Editing a minibinder against a HicB-like antitoxin domain

The target is a HicB-like antitoxin domain-containing protein from Campylobacterales.

Target sequence: MKKNLDYYMNLDYEIIVKKVKPEDGAGWFAYYKDFKGVMGDGESADEALQSAQEAFKAFVTVMLESKESIAEPNEADKSLRINISMPERLVKKIDDFIAPLHLTRSAFLQKVAMKEIGA

Starting binder: MSEEEKKELKLKVLKILDEFFQNLKNPLKLRQAIKQFKGELSEEEIKLAIELAKENGFSYKDIYILAQGFFTNEEAVEILRKV

This is the structural model for those sequences.
Amino acid sequence: MKKNLDYYMNLDYEIIVKKVKPEDGAGWFAYYKDFKGVMGDGESADEALQSAQEAFKAFVTVMLESKESIAEPNEADKSLRINISMPERLVKKIDDFIAPLHLTRSAFLQKVAMKEIGA
Amino acid sequence: MSEEEKKELKLKVLKILDEFFQNLKNPLKLRQAIKQFKGELSEEEIKLAIELAKENGFSYKDIYILAQGFFTNEEAVEILRKV
Repeated sequence: MKKNLDYYMNLDYEIIVKKVKPEDGAGWFAYYKDFKGVMGDGESADEALQSAQEAFKAFVTVMLESKESIAEPNEADKSLRINISMPERLVKKIDDFIAPLHLTRSAFLQKVAMKEIGA
Repeated sequence: MSEEEKKELKLKVLKILDEFFQNLKNPLKLRQAIKQFKGELSEEEIKLAIELAKENGFSYKDIYILAQGFFTNEEAVEILRKV
């Protein structure tokens, strides 16, 4: 099956709608949780939502035409299984380090990786 | 426009691009940055920002988000089709 515009427009993406303080520009603002740069504005919550949906439709159109991948809902929350190879001594040192911290290997590696890339 | 003025404009735009892309994961801050930049940059300067983003290896997705912030959805699509 080809994943076309209709496919993505019918997926269960979460859209966040917020009222904006006067000092921040006032009005209403909406954005897609999985595409935080895809957003819309309006004088009402409904207008902001519709604006964000129009922005998403255009976004998907351009990404499909350019053969760019489009993340599906909550894809960032999904775990990927990866296989890695590490020296046994390093693995043992990691295990000894994390045991008193009540961390899994996976949690520790994620924490260190995020720290190194500045996330 | 003189060569010195072009260099100053390019440096200004590069700084703004850096600030823009640092805020991609914070929608409210990104919205605020776009509103600020619209008040500080002309349409021509924003088009220059898009060209500089391409030259500096920013992703197609991020360049589209930049264009969509400053132009209508239809205009942003057309700008990216010329890439």

All structures and binding outcomes here are computed predictions, and none has been measured.

Round 1 is K25Y/I34L/I65W, and the target is predicted to be bound less well than by the starting design. Originally, binder Lys25 and Ile34 only graze target Lys36 and Met39, while Ile65 rests on target Gly37. The variant cannot be placed reliably on the target. Tryptophan may be too bulky to lie against the backbone at a glycine, but the three edits cannot be separated. The starting design remains the current lead.

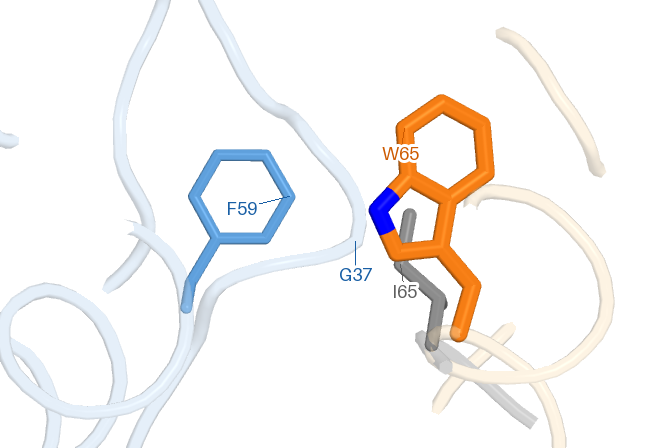
I65W near target Gly37 and Phe59, laid onto the earlier pose, with the old side chain gray, the new one orange and target residues blue. The close-ups each come from a single predicted structure, whose polar contacts are dashed; a bond that most other predictions lack is treated as absent in the text.

Round 2 carries L30A alone, and the binder is probably weaker than the current lead. Leu30, on binder helix 2, packs against Met39 in a target strand, and with alanine there is no dependable pose. A methyl group presumably cannot reach far enough to maintain this hydrophobic contact.

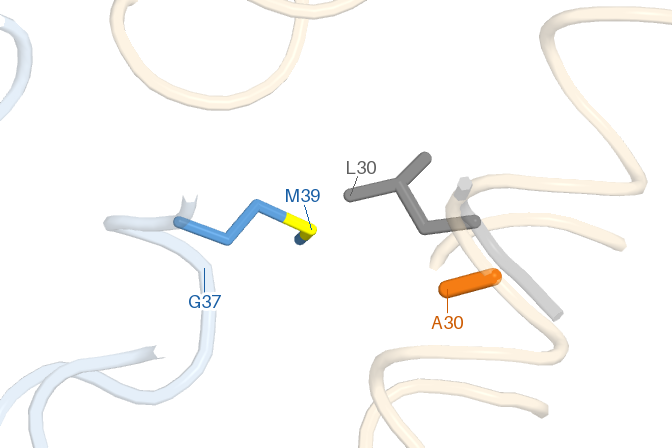
L30A beside target Gly37 and Met39.

In round 3, P27W/L30F/N73I sharply reduces predicted binding. Binder Pro27 normally nestles against target Phe29, Tyr31 and Lys36, Leu30 meets Met39, and Asn73 on helix 5 lies against target Ala58. All three side chains grow, and no convincing complex emerges. Crowding is plausible, though no single edit can be blamed.

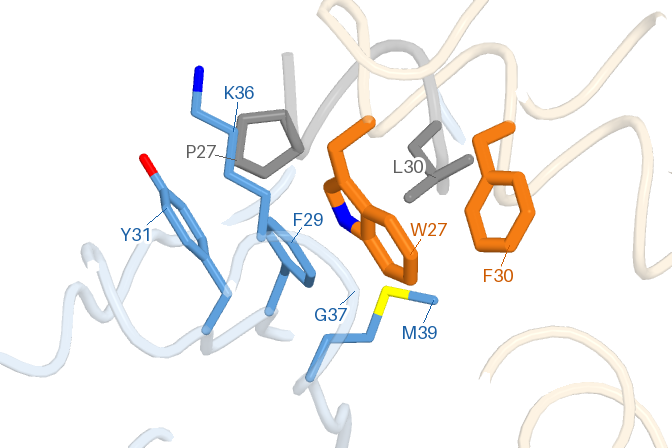
P27W and L30F with target Phe29, Tyr31, Lys36, Gly37 and Met39.

Round 4, L30A/K61T/N73R, probably gives a worse binder, again without a trustworthy pose. Threonine lacks the long aliphatic stem that lets binder Lys61, on helix 4, pack on target Phe59 and Met63, and arginine puts a long, charged side chain by target Ala58. However, L30A is harmful by itself, so we learn little about the other two.

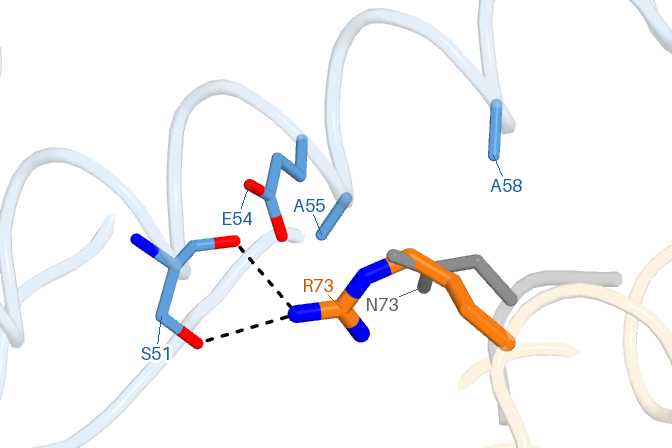
N73R near target Ser51, Glu54, Ala55 and Ala58.

With L28I/L30A/Q32L in round 5, the modelled interaction suffers badly and the pose is uncertain. In the current lead, Leu28 contacts target Phe29 and Gln32 hydrogen-bonds to target Asp24, which a leucine side chain cannot do. The drop exceeds that of L30A alone, suggesting that one or both of the other edits add to the damage.

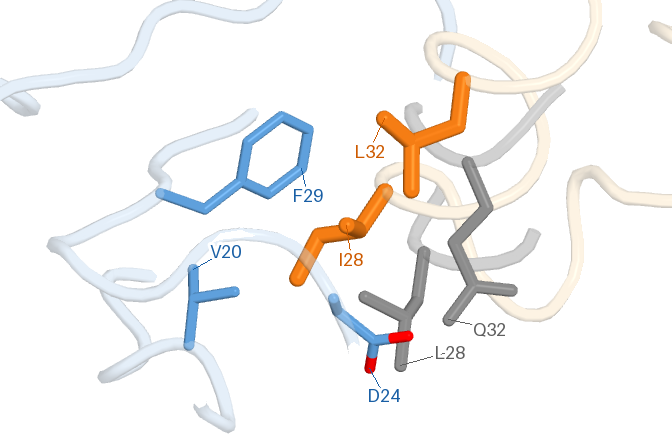
L28I and Q32L with target Val20, Asp24 and Phe29.

Round 6 tries Y60R/Q68N/N73D, and predicted affinity is about the same. Binder Arg60 keeps the tyrosine's hydrogen bond to target Ser66 and its packing on Ser66 and Glu68, but leaves Val62 and Met63. The shorter Asn68 loses the glutamine's hydrogen bond to the backbone of target Ala55, and Asp73 packs on Ala55 instead of Ala58. Meanwhile binder Tyr64 picks up a bond to that backbone and Leu80 settles on target Val62. Gains and losses may cancel, and the edits are not kept.

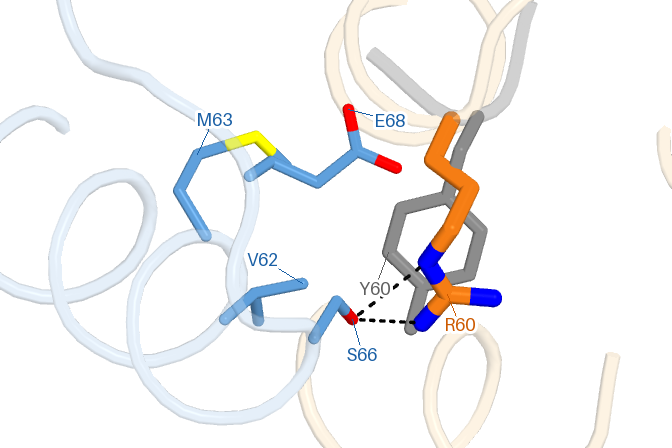
Y60R against target Val62, Met63, Ser66 and Glu68.

Following D18N in round 7, the target should be bound about as well as before. Asp18, on binder helix 1, has no steady partner, whereas asparagine hydrogen-bonds to the backbone of target Leu101, outside the main site. Binder Lys61 also slips off target Met63. The new bond brings no evident net benefit, and the starting design stays.

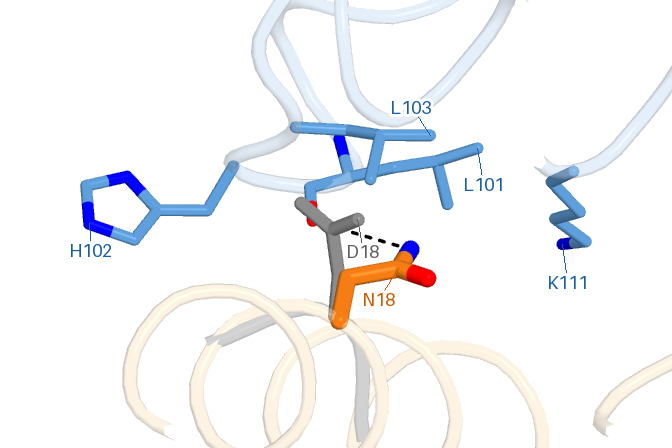
D18N near target Leu101, His102, Leu103 and Lys111.

Carrying P27L in round 8, the binder is probably much weaker. Proline's contacts with target Phe29, Tyr31 and Lys36 give way to a complex that cannot be modelled with confidence. Leucine is hydrophobic too, so shape seems to matter: proline's compact ring suits aromatic faces, and its rigidity may help set up helix 2. That would also fit the result with tryptophan in round 3.

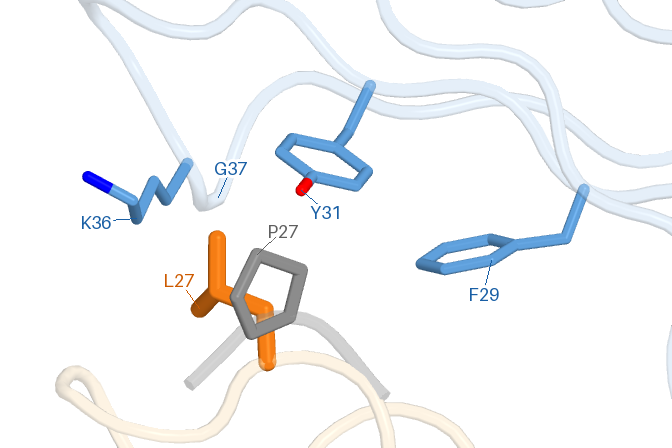
P27L laid onto the earlier pose, with target Phe29, Tyr31, Lys36 and Gly37.

In round 9, L80M improves predicted binding. Leu80, on binder helix 5, only brushes Val62 on the target helix, while methionine packs against it. The longer, more flexible side chain probably closes a small hydrophobic gap. This variant becomes the current lead.

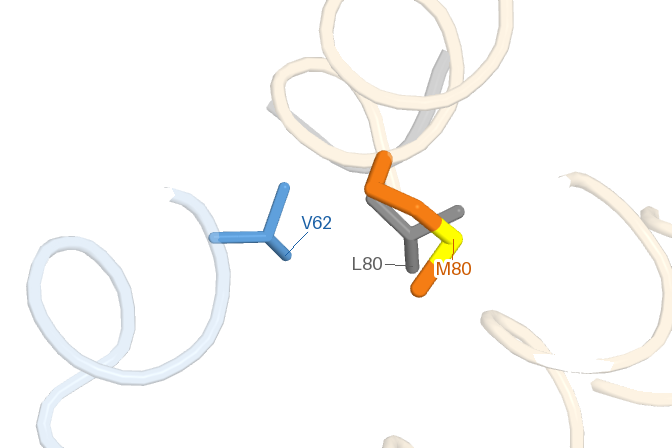
L80M next to target Val62.

Round 10, N73Q, probably makes a worse binder. In the current lead, Asn73 packs on both Ala55 and Ala58 of the target. Glutamine keeps only Ala58, and nearby binder Val77 loses its own contact with that residue. These alanines allow a close approach, and one extra methylene may be enough to disturb it.

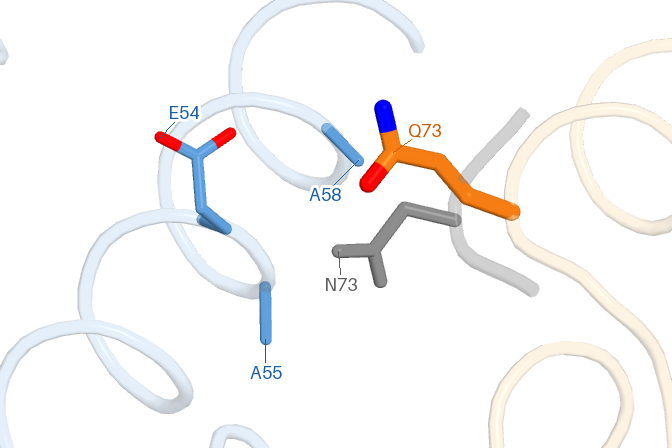
N73Q facing target Glu54, Ala55 and Ala58.

With G57I/V77K/R81T in round 11, the predicted interaction suffers. Ile57, in a binder loop, reaches target Phe108 and Val112 where glycine had no steady contact, and neighbouring binder residues form polar links to target Lys111 and Lys115. Binder Lys77 takes over the salt bridge to target Glu65 that Thr81 can no longer make, and keeps Val62 but loses Ala58. Binder Met80 and Gln68 also stop packing on target Val62 and Ala55. The new outlying contacts apparently do not repay looser packing along the target helix.

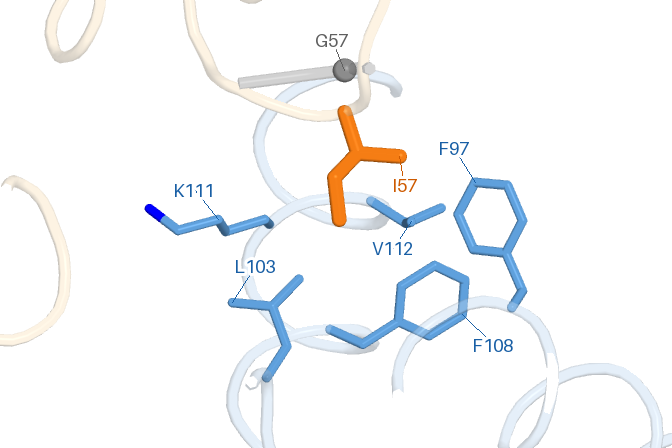
G57I near target Phe97, Leu103, Phe108, Lys111 and Val112.

Round 12 tests F21L, and computed affinity is essentially retained. Neither side chain at this helix 1 position makes steady contact with the target, which fits the lack of effect. The L80M design remains the current lead.

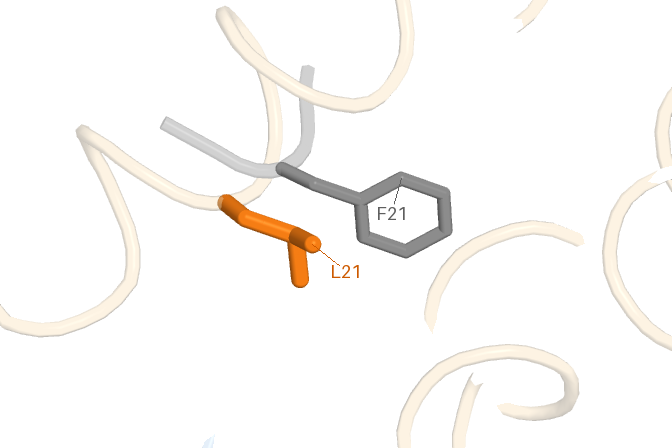
F21L, with no target residue close enough to be drawn.

Following F21L/L28E/Y64F in round 13, the target is expected to be bound better. Binder Leu28 only skims target Phe29, but glutamate packs on it and forms a salt bridge with target Lys18. On helix 4, Phe64 gives up the tyrosine's hydrogen bond to the target Phe59 backbone and its contact with Met63, keeping Phe59 and Val62 and adding Ala58, a nonpolar patch well suited to a plain ring. Binder Arg31 loses its salt bridge to target Asp41. Leu21 still has no steady contact and was neutral alone, so the gain probably comes from L28E, Y64F or both. All three go into the current lead.

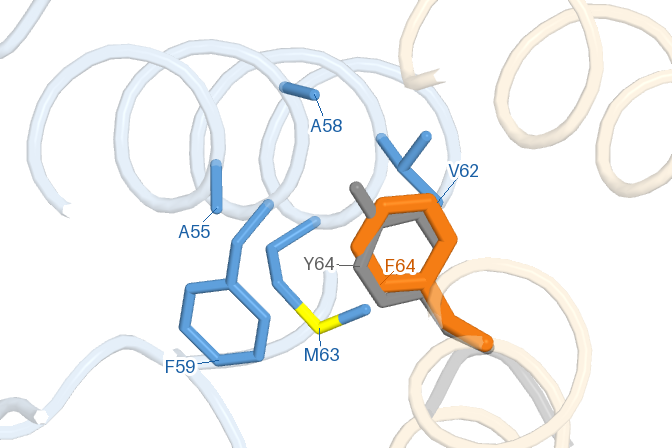
Y64F among target Ala55, Ala58, Phe59, Val62 and Met63.

Carrying L24R/P27N/N73F in round 14, the binder is probably far weaker, and no reliable pose is found. Binder Leu24 lies at the edge of target Lys36 and Gly37, where arginine could meet a like charge, and phenylalanine is bulky for the spot against target Ala58. Losing the binder's Pro27 ring from target Phe29 and Tyr31 might be enough, given round 8, but that is not isolated here.

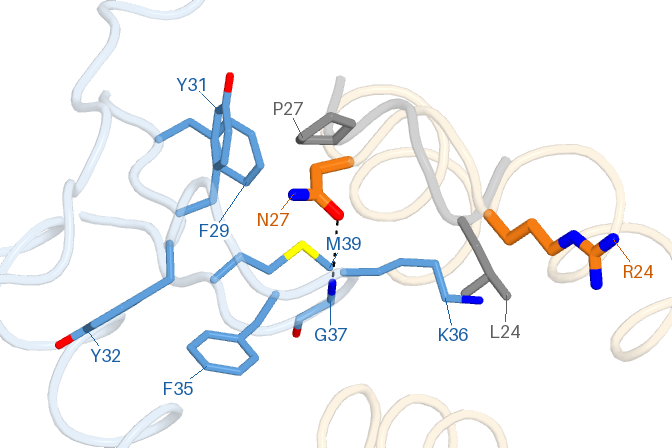
P27N and L24R near target Phe29, Tyr31, Lys36 and Gly37.

In round 15, Q32K/Y60V/Q68N improves modelled binding. Binder Gln32 by now hardly reaches Asp24 in a target loop, whereas lysine packs against it and forms a salt bridge. Binder Val60 retains target Met63, Ser66 and Glu68, giving up only Val62. Asn68 again loses the backbone hydrogen bond to target Ala55, so that bond seems dispensable. The charge pair is an attractive explanation, although the edits are not separated. All three are carried into the current lead.

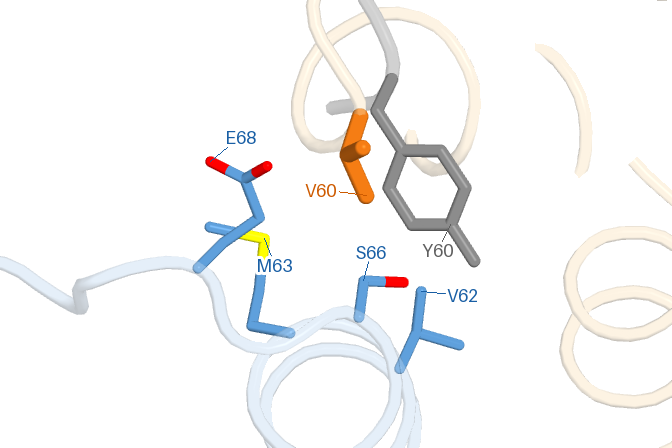
Y60V against target Val62, Met63, Ser66 and Glu68.

Round 16, L24E/R31I/K35H, probably gives a worse binder. Glu24 only grazes target Lys36, with no salt bridge, and His35 loses the lysine's faint contact with target Asp24 and Gly25. Binder Ile31 keeps target Phe29 but trades the arginine's contact with Val20 for Met39, and the bridge from binder Glu28 to target Lys18 disappears. That loss, or having less positive charge near the acidic target loop, could explain the decline.

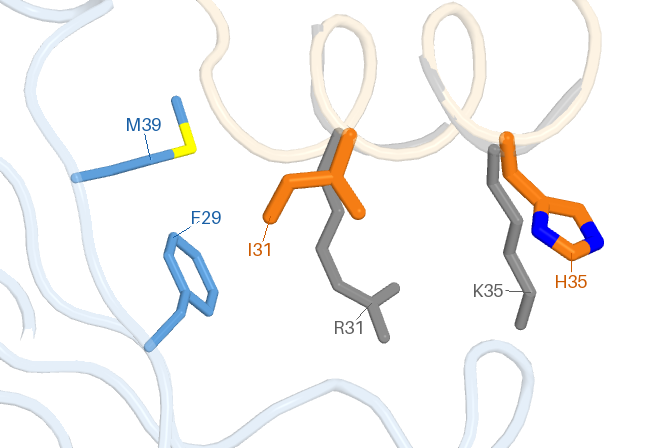
R31I beside target Phe29 and Met39.

With L30F/K61W/F64M in round 17, the predicted interaction suffers. Binder Phe30 adds target Gly37 to Met39, and Met64 keeps the phenylalanine's partners. Binder Trp61 retains target Phe59 and Met63, reaches Phe35 and Val38, and hydrogen-bonds to the Lys36 backbone. Target Lys36 gains further binder contacts but parts from Pro27. The contacts do not readily explain this result, though the larger rings may shift the fit around the proline.

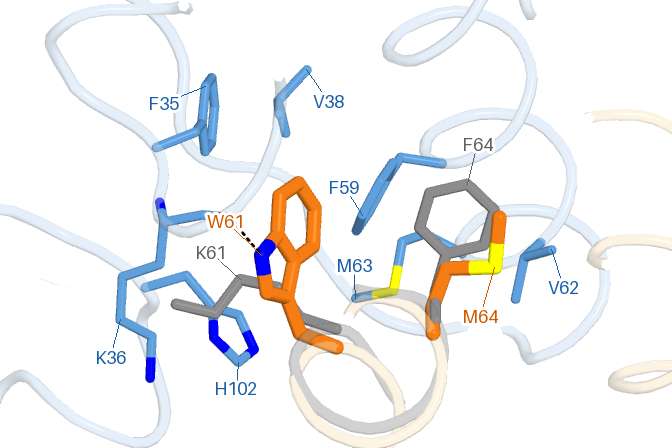
K61W and F64M with target Phe35, Lys36, Val38, Phe59, Val62 and Met63.

The best design is the one from round 15, carrying F21L/L28E/Q32K/Y60V/Y64F/Q68N/L80M. It is predicted to bind far better than the start, with a confidently modelled interface.

Final binder: MSEEEKKELKLKVLKILDEFLQNLKNPEKLRKAIKQFKGELSEEEIKLAIELAKENGFSVKDIFILANGFFTNEEAVEIMRKV

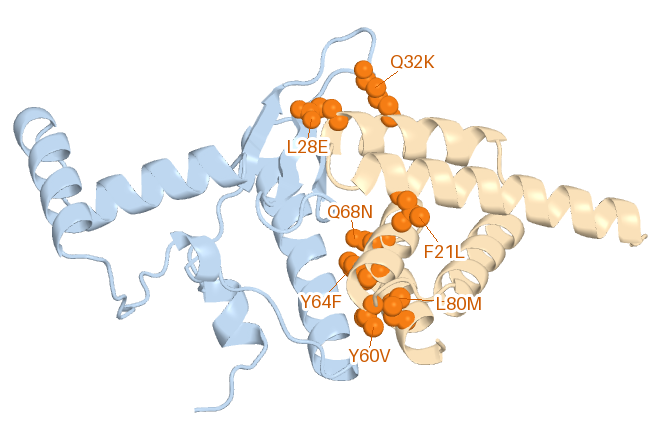
The final complex, with the target pale blue, the binder pale orange and side chains that differ from the start as orange spheres.

The predictions favor a binder that fits two target surfaces closely. Against the strands, they favor proline at binder position 27 for target Phe29, Tyr31 and Lys36, and leucine at 30 for Met39, the two positions where single edits cost the design its pose. Around these, the best design pairs Glu28 with target Lys18 and Lys32 with target Asp24, and lays Arg31 across Val20 and Phe29, although none of these is tested alone.

Along the target helix, the predictions favor mostly nonpolar packing on Ala58, Phe59, Val62 and Met63, supplied by binder Val60, the stem of Lys61, Phe64, Val77 and a flexible Met80. A short side chain such as asparagine suits position 73, Ile65 covers target Gly37, and Arg81 pairs with target Glu65 at the rim. They argue against replacing Pro27, trimming Leu30 or lengthening Asn73 and, less firmly, against large aromatics at 30, 61 and 65. Extra contacts with the target's C-terminal region bring no predicted gain in the variants that make them.